The target was the [SSU ribosomal protein S18P]-alanine acetyltransferase from Methanothrix.

Target sequence: MERSSCGGDRRFRPVIRQFEIKDLPELMEIDREVGGGYSPELFMTFHEYHPQTMLVAEIDGKVVGVAIGFKPTPFEGRVFWLAVRQAYQGHGIGRSLLSAILRIFSRLGALSATLEVRIGNRRAQKLYASMGFVVDNVIPTYYSDGEAALIMRKVL

Starting minibinder sequence: MKLDLEELKKKLEGKTKEEAKEILKEYFKEDFPEEVKKYENNIDELLEKLYKKYLEYIANSNLSEKEQKKAVMKVAPIFYYIKQVLKR

Predicted complex (target, then binder):
């Protein structure tokens, strides 16, 4: 119980795997927590058509995070949604999910990947920059509260 | 290309599986004649090809990235609904 691994608390070390239909209730819980506003039908669409880039992070049998993406063209990956349960945030789970989906995009032939981030979310921006993302575009008044988004891109 | 698929969703309400197949082929025939012809006997593959063409069109459009995300959020659930109609 006192065993700490290098770089983190084992309570926050996830297994990253593909989403399964049994995970849907927990995805809906995560969506309610973070305010995504997505429908279960949208999640089932990603499961049907993009199963390889619909990933969950699991700790002790609990789904604690999700990464959803797709390839709008053969050479582009788009991270549609990346979310981690509030109690599990700040422990590298988002990085683990993002790293996994980028590897899958690359295996599927994507040459680049994009994501969106609030211009005021400096912590997430620093994380994405450390993973090789660069700012590609700025979209004013992107979010409902009027905040701008950064579109960041990584060459894969 | 018809990005607003709510009319199609309405046309499919209360239809049998076989009626829905014909409505889908007729609805997409004008914009996707080659796909409808090629996959007329495999409706599941037709739907998969059409869904991917919608995603590609949205990605290559002049829509802002915000508008592209909204378009995906509108289009994707309708394709899932269509799939469920065809499964029963």
């Amino acid at each position: 119980m006192e065993r700490s691994s290098c770089g983190g608390d084992r309570r926050f070390r996830p297994v990253i795997r593909q989403f399964e239909i049994k995970d849907l209730p927990e995805l809906m819980e995560i969506d309610r927590e973070v305010g995504g506003g997505y429908s279960p039908e949208l999640f089932m669409t990603f499961h049907e058509y993009h199963p390889q880039t619909m990933l969950v992070a699991e700790i002790d049998g609990k789904v604690v995070g999700v990464a959803i993406g797709f390839k709008p063209t053969p050479f582009e990956g788009r991270v549609f949604w990346l979310a981690v349960r509030q109690a599990y945030q700040g422990h590298g789970i988002g990085r683990s999910l993002l790293s996994a989906i980028l590897r899958i995009f690359s295996r599927l032939g994507a040459l680049s990947a994009t994501l969106e981030v609030r211009i005021g979310n400096r912590r997430a921006q620093k994380l994405y920059a450390s993973m090789g993302f660069v700012v590609d575009n700025v979209i004013p008044t992107y979010y409902s509260d009027g905040e701008a988004a950064l579109i960041m891109r990584k060459v894969l | 290309m018809k990005l607003d698929l709510e009319e199609l969703k309405k046309k499919l309400e209360g239809k049998t599986k076989e009626e829905a197949k014909e409505i889908l082929k007729e609805y997409f025939k004008e914009d996707f004649p080659e796909e409808v012809k090629k996959y007329e006997n495999n409706i599941d593959e037709l739907l998969e090809k059409l869904y991917k063409k919608y995603l590609e069109y949205i990605a290559n459009s002049n829509l802002s990235e915000k508008e592209q995300k909204k378009a995906v959020m509108k289009v994707a659930p309708i394709f899932y609904y269509i799939k469920q109609v065809l499964k029963r």

All structures and binding effects here were computed estimates, and only experiments could confirm them.

## Mutant 1

The first substitutions in the binder were Tyr51→Phe and Lys87→Arg. Tyr51, in helix 4, had rested against the target's Tyr49 and His50 and hydrogen-bonded to that histidine, while Lys87, in helix 5, only grazed the target's Glu48.

With these adopted, the target was predicted to be held more weakly, so the starting design stayed. No reliable bound arrangement emerged. Phenylalanine lacks tyrosine's hydroxyl, so a lost hydrogen bond was a plausible cause, though the arginine could also have mattered.

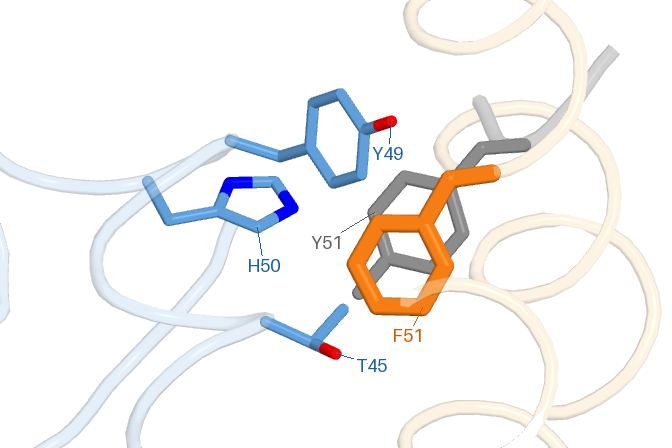
Tyr51→Phe beside the target's Thr45, Tyr49 and His50, with the old side chain gray, the new one orange and target residues blue. In every panel, a dashed line is a polar contact in that particular model; the discussion ignores those that don't recur across predictions.

## Mutant 2

Next came Leu47→Tyr and Gln68→Arg. The binder's Leu47 had no consistent partner on the target, and Gln68 hydrogen-bonded to the target's Arg78.

Where these were made, predicted affinity fell sharply, and both were dropped. The binder could not be placed with confidence. An arginine at 68 would have brought positive charge toward Arg78, which suggested repulsion.

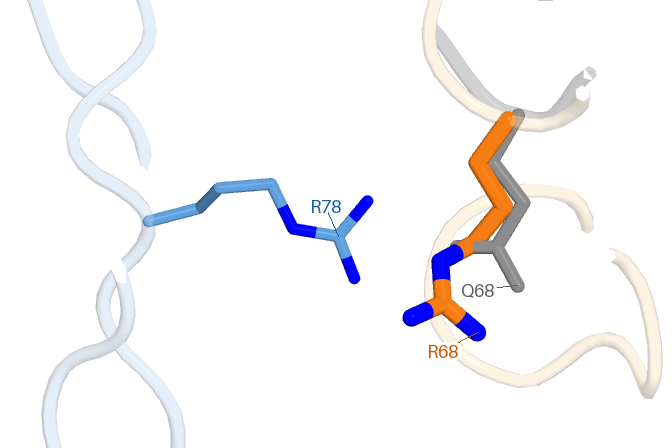
Gln68→Arg, laid onto the earlier design's pose, with the target's Arg78.

## Mutant 3

This mutant combined Asn60→Ser with Tyr80→Ala. The binder's Asn60 just brushed the target's Thr73, and Tyr80 lay against the target's helical residues Met44 and Thr45.

In terms of predicted binding, this was a step backward, and it was not kept. The modelled complex was too uncertain to interpret, but trading a ring for a methyl group probably left that helix poorly covered.

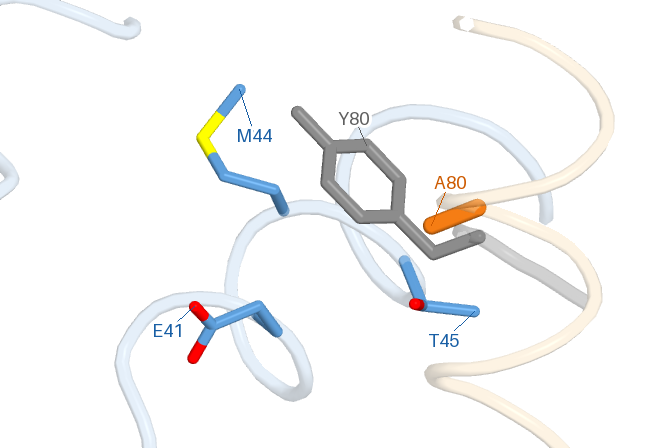
Tyr80→Ala with the target's Glu41, Met44 and Thr45.

## Mutant 4

Here the substitutions were Tyr51→Ile and Lys69→Tyr. Tyr51 was the binder's hydrogen-bond partner for the target's His50. Lys69, in helix 5, hydrogen-bonded to the target's Tyr38, leaned on its Phe80 and formed a salt bridge with its Glu116.

This variant lost a great deal of predicted affinity and was discarded. It had no dependable binding geometry. Isoleucine cannot hydrogen-bond through its side chain, and tyrosine has no positive charge for Glu116, so either could have been responsible.

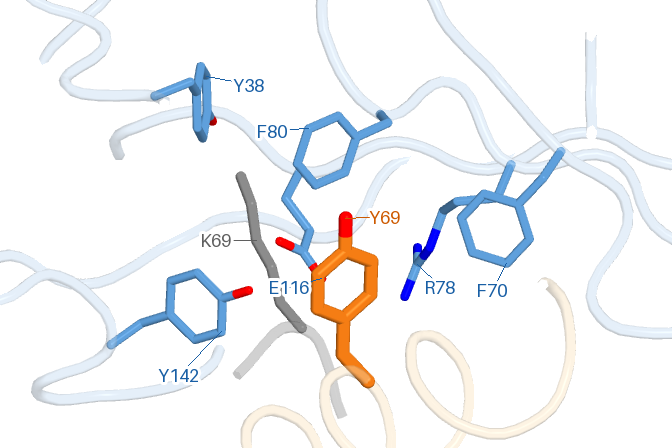
Lys69→Tyr with the target's Tyr38, Phe80 and Glu116 among the surrounding residues.

## Mutant 5

Glu65→Trp and Tyr80→Phe both fell in the binder's helix 5. Glu65 had sat against the target's strand residues Ile139 and Ile151, and Tyr80 against its Met44 and Thr45.

Relative to the starting design, the pair was predicted to favor complex formation strongly, and this became the best design so far. Trp65 kept both isoleucines and also reached the target's Arg78, Thr114 and Tyr142. The binder's Phe80 touched Glu41 and Met44, with a backbone hydrogen bond to Thr45. Elsewhere, the binder's Val72 met Phe46 and Ala76 met Leu42, while Met73 lost the target's Phe80. A broad ring probably suited the greasy isoleucines better than a carboxylate, though the two substitutions were not tested separately.

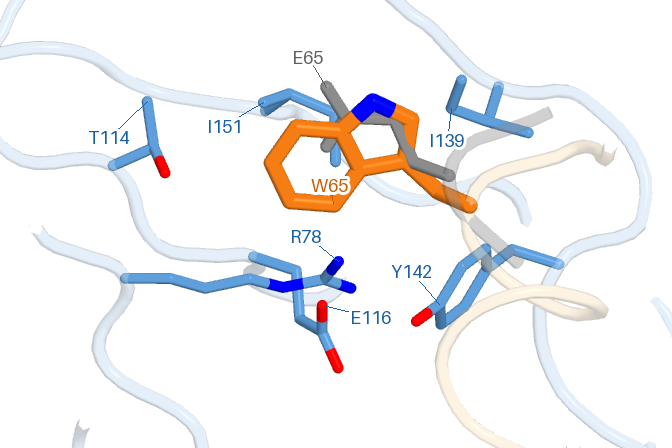
Glu65→Trp with the target's Arg78, Thr114, Glu116, Ile139, Tyr142 and Ile151.

## Mutant 6

On that new background came Glu48→Lys and Pro77→Leu. The binder's Glu48, in helix 4, touched the target's Tyr49, and Pro77, in helix 5, touched its Glu41 and Leu42.

Predicted binding improved, and both substitutions joined the best design so far. Each new residue kept its predecessor's partners. Around them, the binder's Val72 gained the target's Phe70, Met73 regained the target's Phe80, and Phe79 met Tyr49. The binder's Val72 and a hydrogen bond from Lys69 let go of the target's Phe80, and Ala76 left Leu42.

The contacts gave no clear explanation. Leucine may have made a better helix than proline, and lysine may have suited a target helix bearing acidic residues.

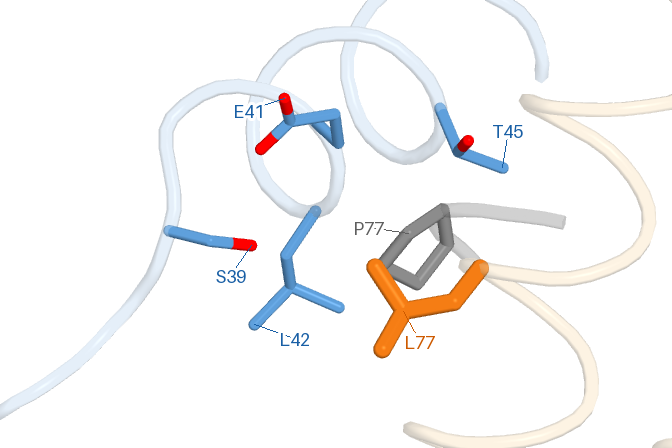
Pro77→Leu with the target's Ser39, Glu41, Leu42 and Thr45.

## Mutant 7

Tyr51→Phe was then paired with Lys69→Gly. By now the binder's Tyr51 touched the target's Thr45 as well as Tyr49 and His50, and Lys69 still engaged the target's Tyr38, Phe80 and Glu116.

With these in place, the target was expected to be held far more weakly, and neither was retained. No trustworthy complex was found. Glycine removes the entire side chain and tends to loosen helices, which probably compounded the loss of the tyrosine hydroxyl.

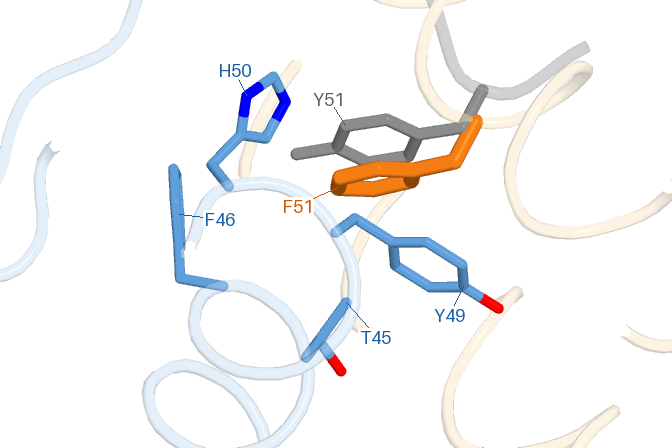
Tyr51→Phe with the target's Thr45, Phe46, Tyr49 and His50.

## Mutant 8

This time Tyr51→Phe came with Phe80→Asn. The binder's Tyr51 hydrogen-bonded to the target's His50, and the binder's Phe80 covered the target's Glu41 and Met44.

Computed affinity dropped steeply, and the mutant was set aside. Phe51 kept the same neighbors without the hydrogen bond, while Asn80 kept Glu41 but lost Met44. The binder's Met73 also lost Leu42. New contacts, from its Leu55 to His50 and Gln68 to Arg78, apparently could not make up for the missing hydroxyl and ring.

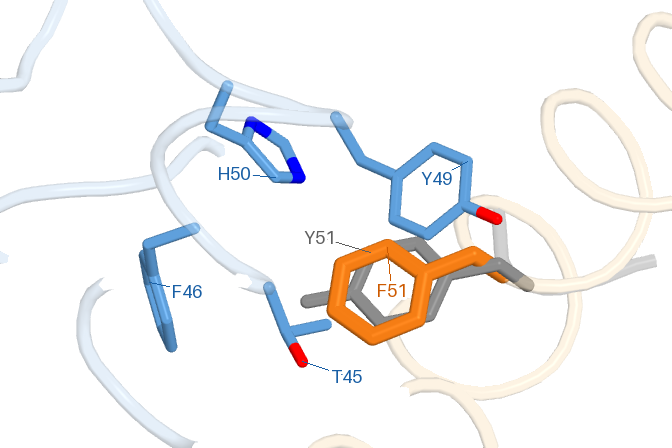
Tyr51→Phe near the target's Thr45, Phe46, Tyr49 and His50.

## Mutant 9

The next pair was Met73→His and Phe80→Ala. The binder's Met73 nestled among the target's Tyr38, Leu42 and Phe80, and the binder's own Phe80 lay on Glu41 and Met44.

For predicted binding, this was a long step back from the best design so far, which stood. His73 no longer reached the target's Phe80, although the binder's Lys69 and Val72 gained contacts there and Gln68 bonded to Arg78. Ala80 lost Met44, as asparagine had. Both sites seemed to prefer a sizeable hydrophobic side chain, though their shares of the loss were unknown.

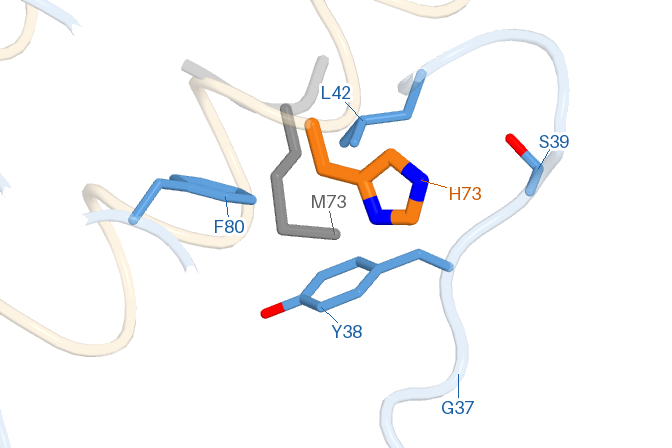
Met73→His with the target's Gly37, Tyr38, Ser39, Leu42 and Phe80.

## Mutant 10

Lys52→Arg and Lys83→Glu followed. The binder's Lys52 was only in glancing contact with the target's Tyr49, whereas Lys83 formed a salt bridge with the target's Glu48.

The variant lost predicted affinity and went no further. Arg52 found no lasting partner. Glu83 touched and hydrogen-bonded to Tyr49 but put a negative charge near the target's Glu48, and the binder's Tyr51 lost Thr45. Turning attraction into repulsion was the likeliest reason.

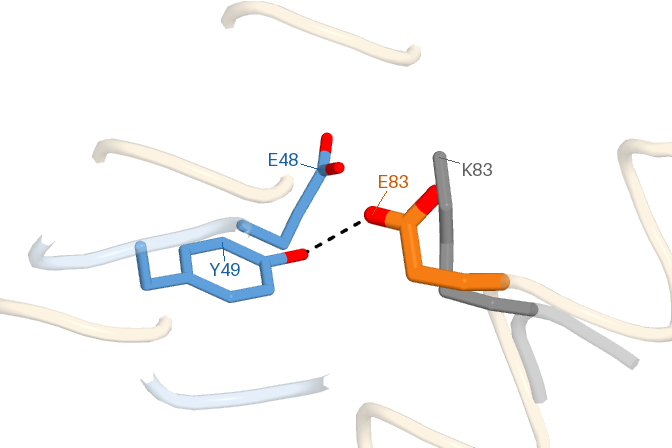
Lys83→Glu with the target's Glu48 and Tyr49.

## Mutant 11

In this mutant the substitutions were Lys48→Arg and Phe79→Lys. Both original binder residues leaned against the target's Tyr49, from helices 4 and 5 respectively.

Relative to the best design so far, they seemed in the prediction to disfavor complex formation strongly, and were rejected. Both replacements still touched Tyr49, but the binder's Leu55 lost the target's Phe70. That hardly explained so large an effect. Phe79 may also have helped hold the binder's helices together, a job lysine would do poorly.

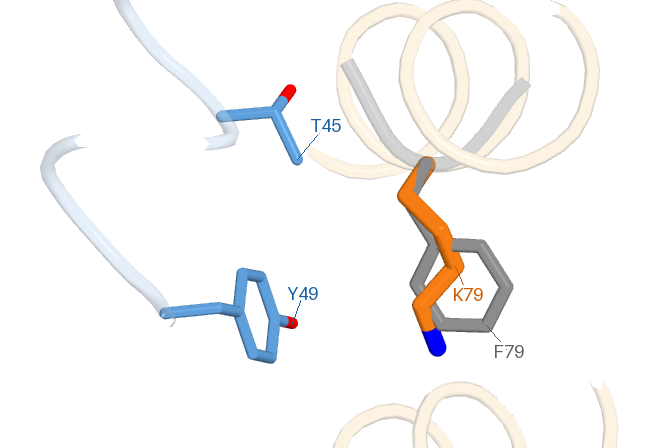
Phe79→Lys with the target's Thr45 and Tyr49.

## Mutant 12

Lys48→Met and Tyr51→Lys were neighbors along the binder's helix 4. Both old residues touched the target's Tyr49, and Tyr51 also engaged Thr45 and His50.

Predicted binding worsened greatly, so nothing was carried forward. The binder's position on the target was unresolved. A flexible, charged lysine was probably a poor stand-in for a flat ring with a well-placed hydroxyl.

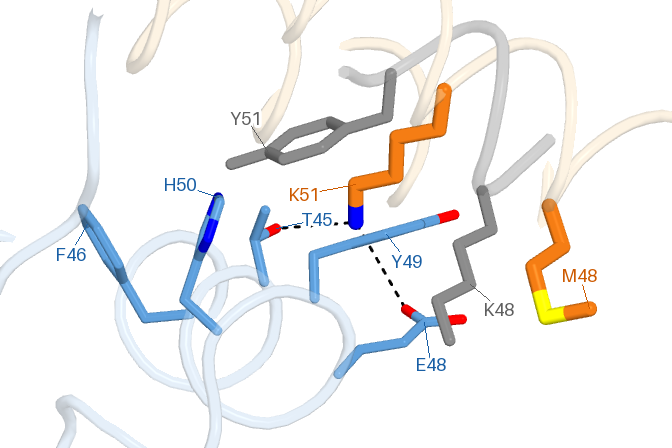
Tyr51→Lys and Lys48→Met with the target's Thr45, Phe46, Glu48, Tyr49 and His50.

## Mutant 13

Then came Lys69→Phe and Ala76→Met. The binder's Lys69 bonded to the target's Tyr38 and Glu116. Ala76 sat against the target's Thr45 and Phe46, with a backbone hydrogen bond to Thr45.

With this pair adopted, the modelled hold on the target was much weaker, and the pair was dropped. Phe69 touched only Arg78, while Met76 kept its neighbors but lost the hydrogen bond. The binder's Phe79 and Phe80 gained contacts with Tyr49 and Thr45, but helix 4 lost some with Tyr49, Thr45 and Phe70. Besides the missing salt bridge, the extra bulk may have tilted the binder.

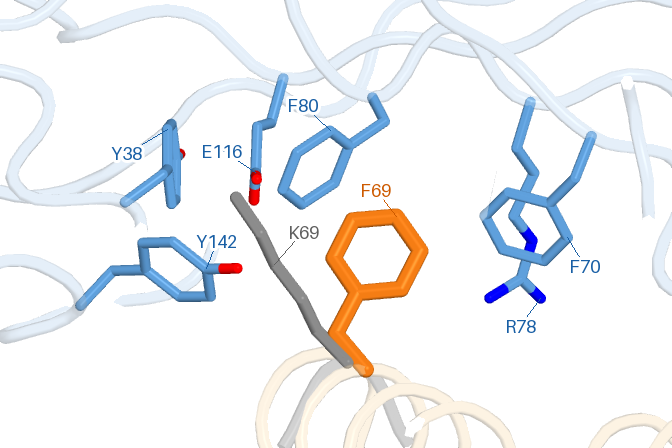
Lys69→Phe with the target's Tyr38, Phe70, Arg78, Phe80, Glu116 and Tyr142.

## Mutant 14

Lys48→Val and Leu55→Gln altered the binder's helix 4. Lys48 had touched the target's Tyr49, and Leu55 had rested on the target's strand residue Phe70.

Where these were made, predicted affinity slipped, and the best design so far remained. Val48 still met Tyr49, but Gln55 only skimmed Phe70 and Pro72. A polar amide probably suited that nonpolar surface less well than leucine.

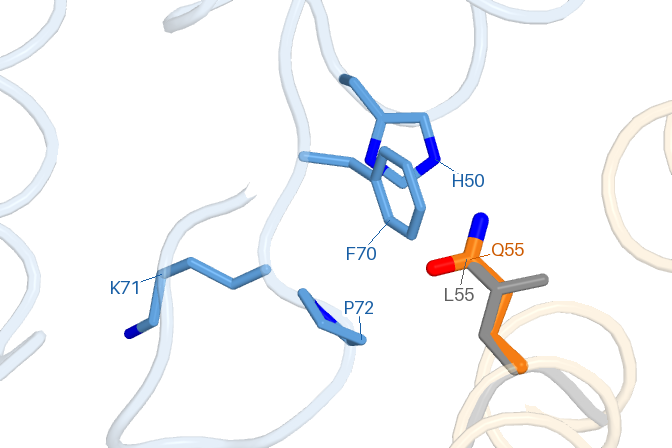
Leu55→Gln with the target's His50, Phe70, Lys71 and Pro72.

## Mutant 15

This mutant carried Leu47→Lys and Ala59→Leu. The binder's Leu47 lay at the fringe of the target's Tyr49, and Ala59 sat against the target's loop residue Pro72.

In predicted binding it was a major step backward, and was not pursued. Lys47 gained a salt bridge to the target's Glu48, and Leu59 still touched Pro72, but the binder's Lys48 lost Tyr49 and Tyr51 lost Thr45. Either substitution might have shifted helix 4, so a new salt bridge was no guarantee of a better design.

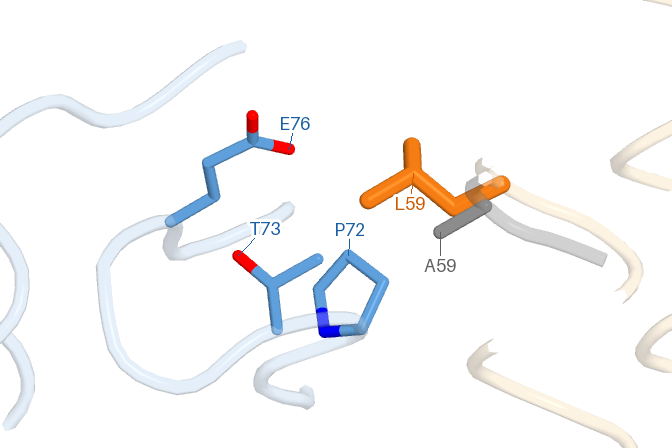
Ala59→Leu with the target's Pro72, Thr73 and Glu76.

## Mutant 16

Here the binder received Trp65→Phe and Phe80→Tyr. Trp65 had spread across the target's Arg78, Thr114, Ile139, Tyr142 and Ile151 and hydrogen-bonded to Glu116. The binder's Phe80 had covered Glu41 and Met44.

The variant roughly kept its predicted affinity, which did not displace the best design so far. Phe65 lost Thr114 and the hydrogen bond but still touched Glu116 and the rest, and Tyr80 kept the same partners. Aromatic character seemed to matter more than the particular ring. With Tyr80 restored at no evident cost, position 65 looked the likelier source of the gain in mutant 5.

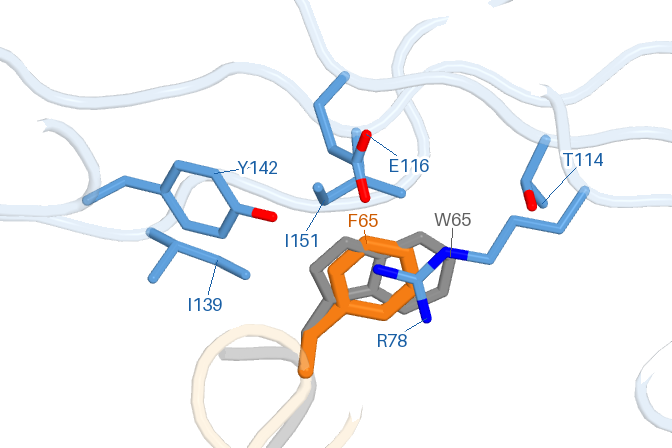
Trp65→Phe with the target's Arg78, Thr114, Glu116, Ile139, Tyr142 and Ile151.

## Mutant 17

Lys48→Glu was combined with Lys69→Pro. The binder's Lys48 touched the target's Tyr49, while Lys69 engaged the target's Tyr38, Phe80 and Glu116.

Relative to the best design so far, these were predicted to disfavor the complex heavily, and were left behind. No convincing bound structure appeared. Proline could not supply the salt bridge and may have kinked helix 5, so the cost of restoring glutamate at 48 could not be judged.

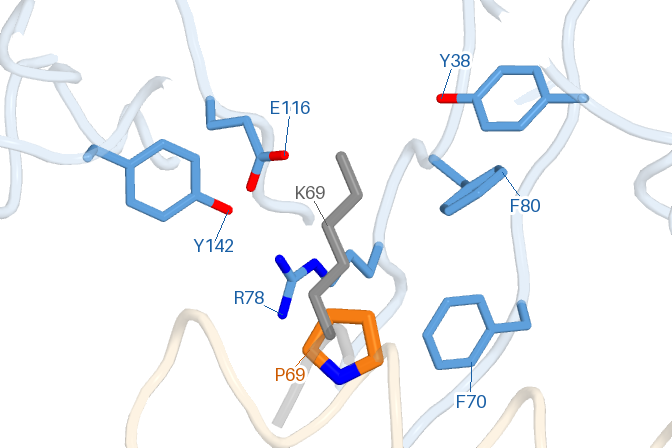
Lys69→Pro with the target's Tyr38, Phe80 and Glu116 among its neighbors.

## Mutant 18

Lys48→Glu was also tried with Tyr51→Ser. The binder's Lys48 and Tyr51 shared the target's Tyr49, and Tyr51 also touched Thr45 and hydrogen-bonded to His50.

Computed binding worsened markedly, and neither substitution was kept. The way the binder docked remained uncertain. Serine has a hydroxyl, but probably lacked both the reach and the surface of tyrosine.

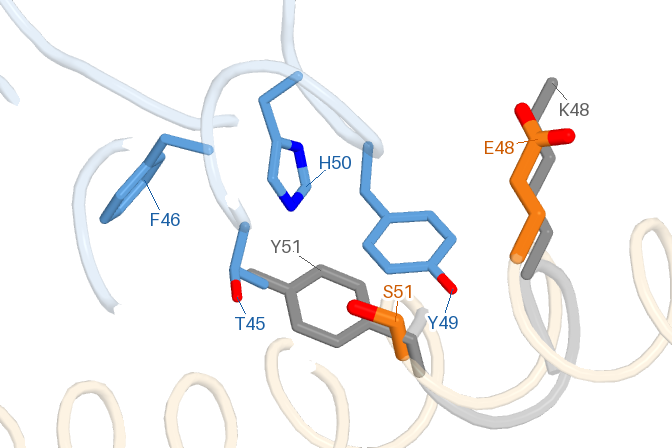
Tyr51→Ser and Lys48→Glu with the target's Thr45, Phe46, Tyr49 and His50.

## The resulting design

The best design overall was mutant 6, carrying Glu48→Lys, Glu65→Trp, Pro77→Leu and Tyr80→Phe. It was predicted to bind far better than the starting design, with a confidently modelled interface.

Final sequence: MKLDLEELKKKLEGKTKEEAKEILKEYFKEDFPEEVKKYENNIDELLKKLYKKYLEYIANSNLSWKEQKKAVMKVALIFFYIKQVLKR

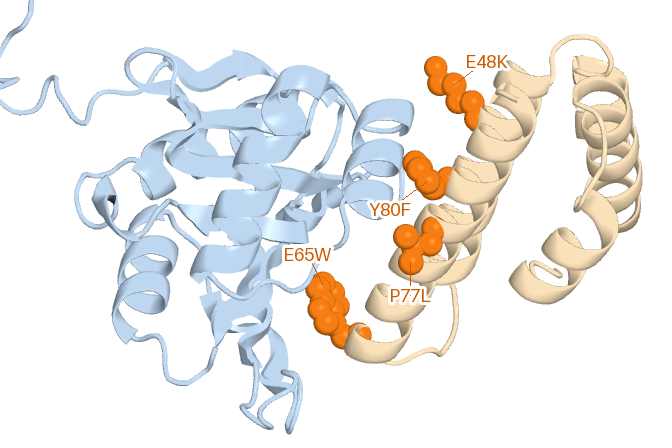
The whole final complex, with the target pale blue, the binder pale orange and side chains that differ from the start as orange spheres.

## What this target wanted

The predictions favored a binder whose helices 4 and 5 carried the interface, although every mutant paired two substitutions, so preferences at single positions remained inferences.

In helix 5, they favored an aromatic ring at 65 over the target's Ile139, Tyr142 and Ile151, and another at 80 against Met44. Lysine suited 69, between the target's Tyr38 and Glu116, and also 83, opposite its Glu48. Hydrophobic Met73, Leu77 and Phe79 covered the target around Leu42 and Tyr49, with a small alanine at 76 beside Thr45.

In helix 4, they favored tyrosine at 51, offering both a ring and a hydrogen bond to the target's His50, along with leucine at 55 against Phe70 and alanine at 59 against Pro72. Lysine at 48 was part of the best design, but its own contribution was unclear.

Every mutant that replaced the binder's Tyr51 or Lys69 was predicted to bind worse. The predictions also argued against small or polar residues in place of the hydrophobic ones, extra bulk at 59 or 76, and like charges facing the target's Glu48 or Arg78.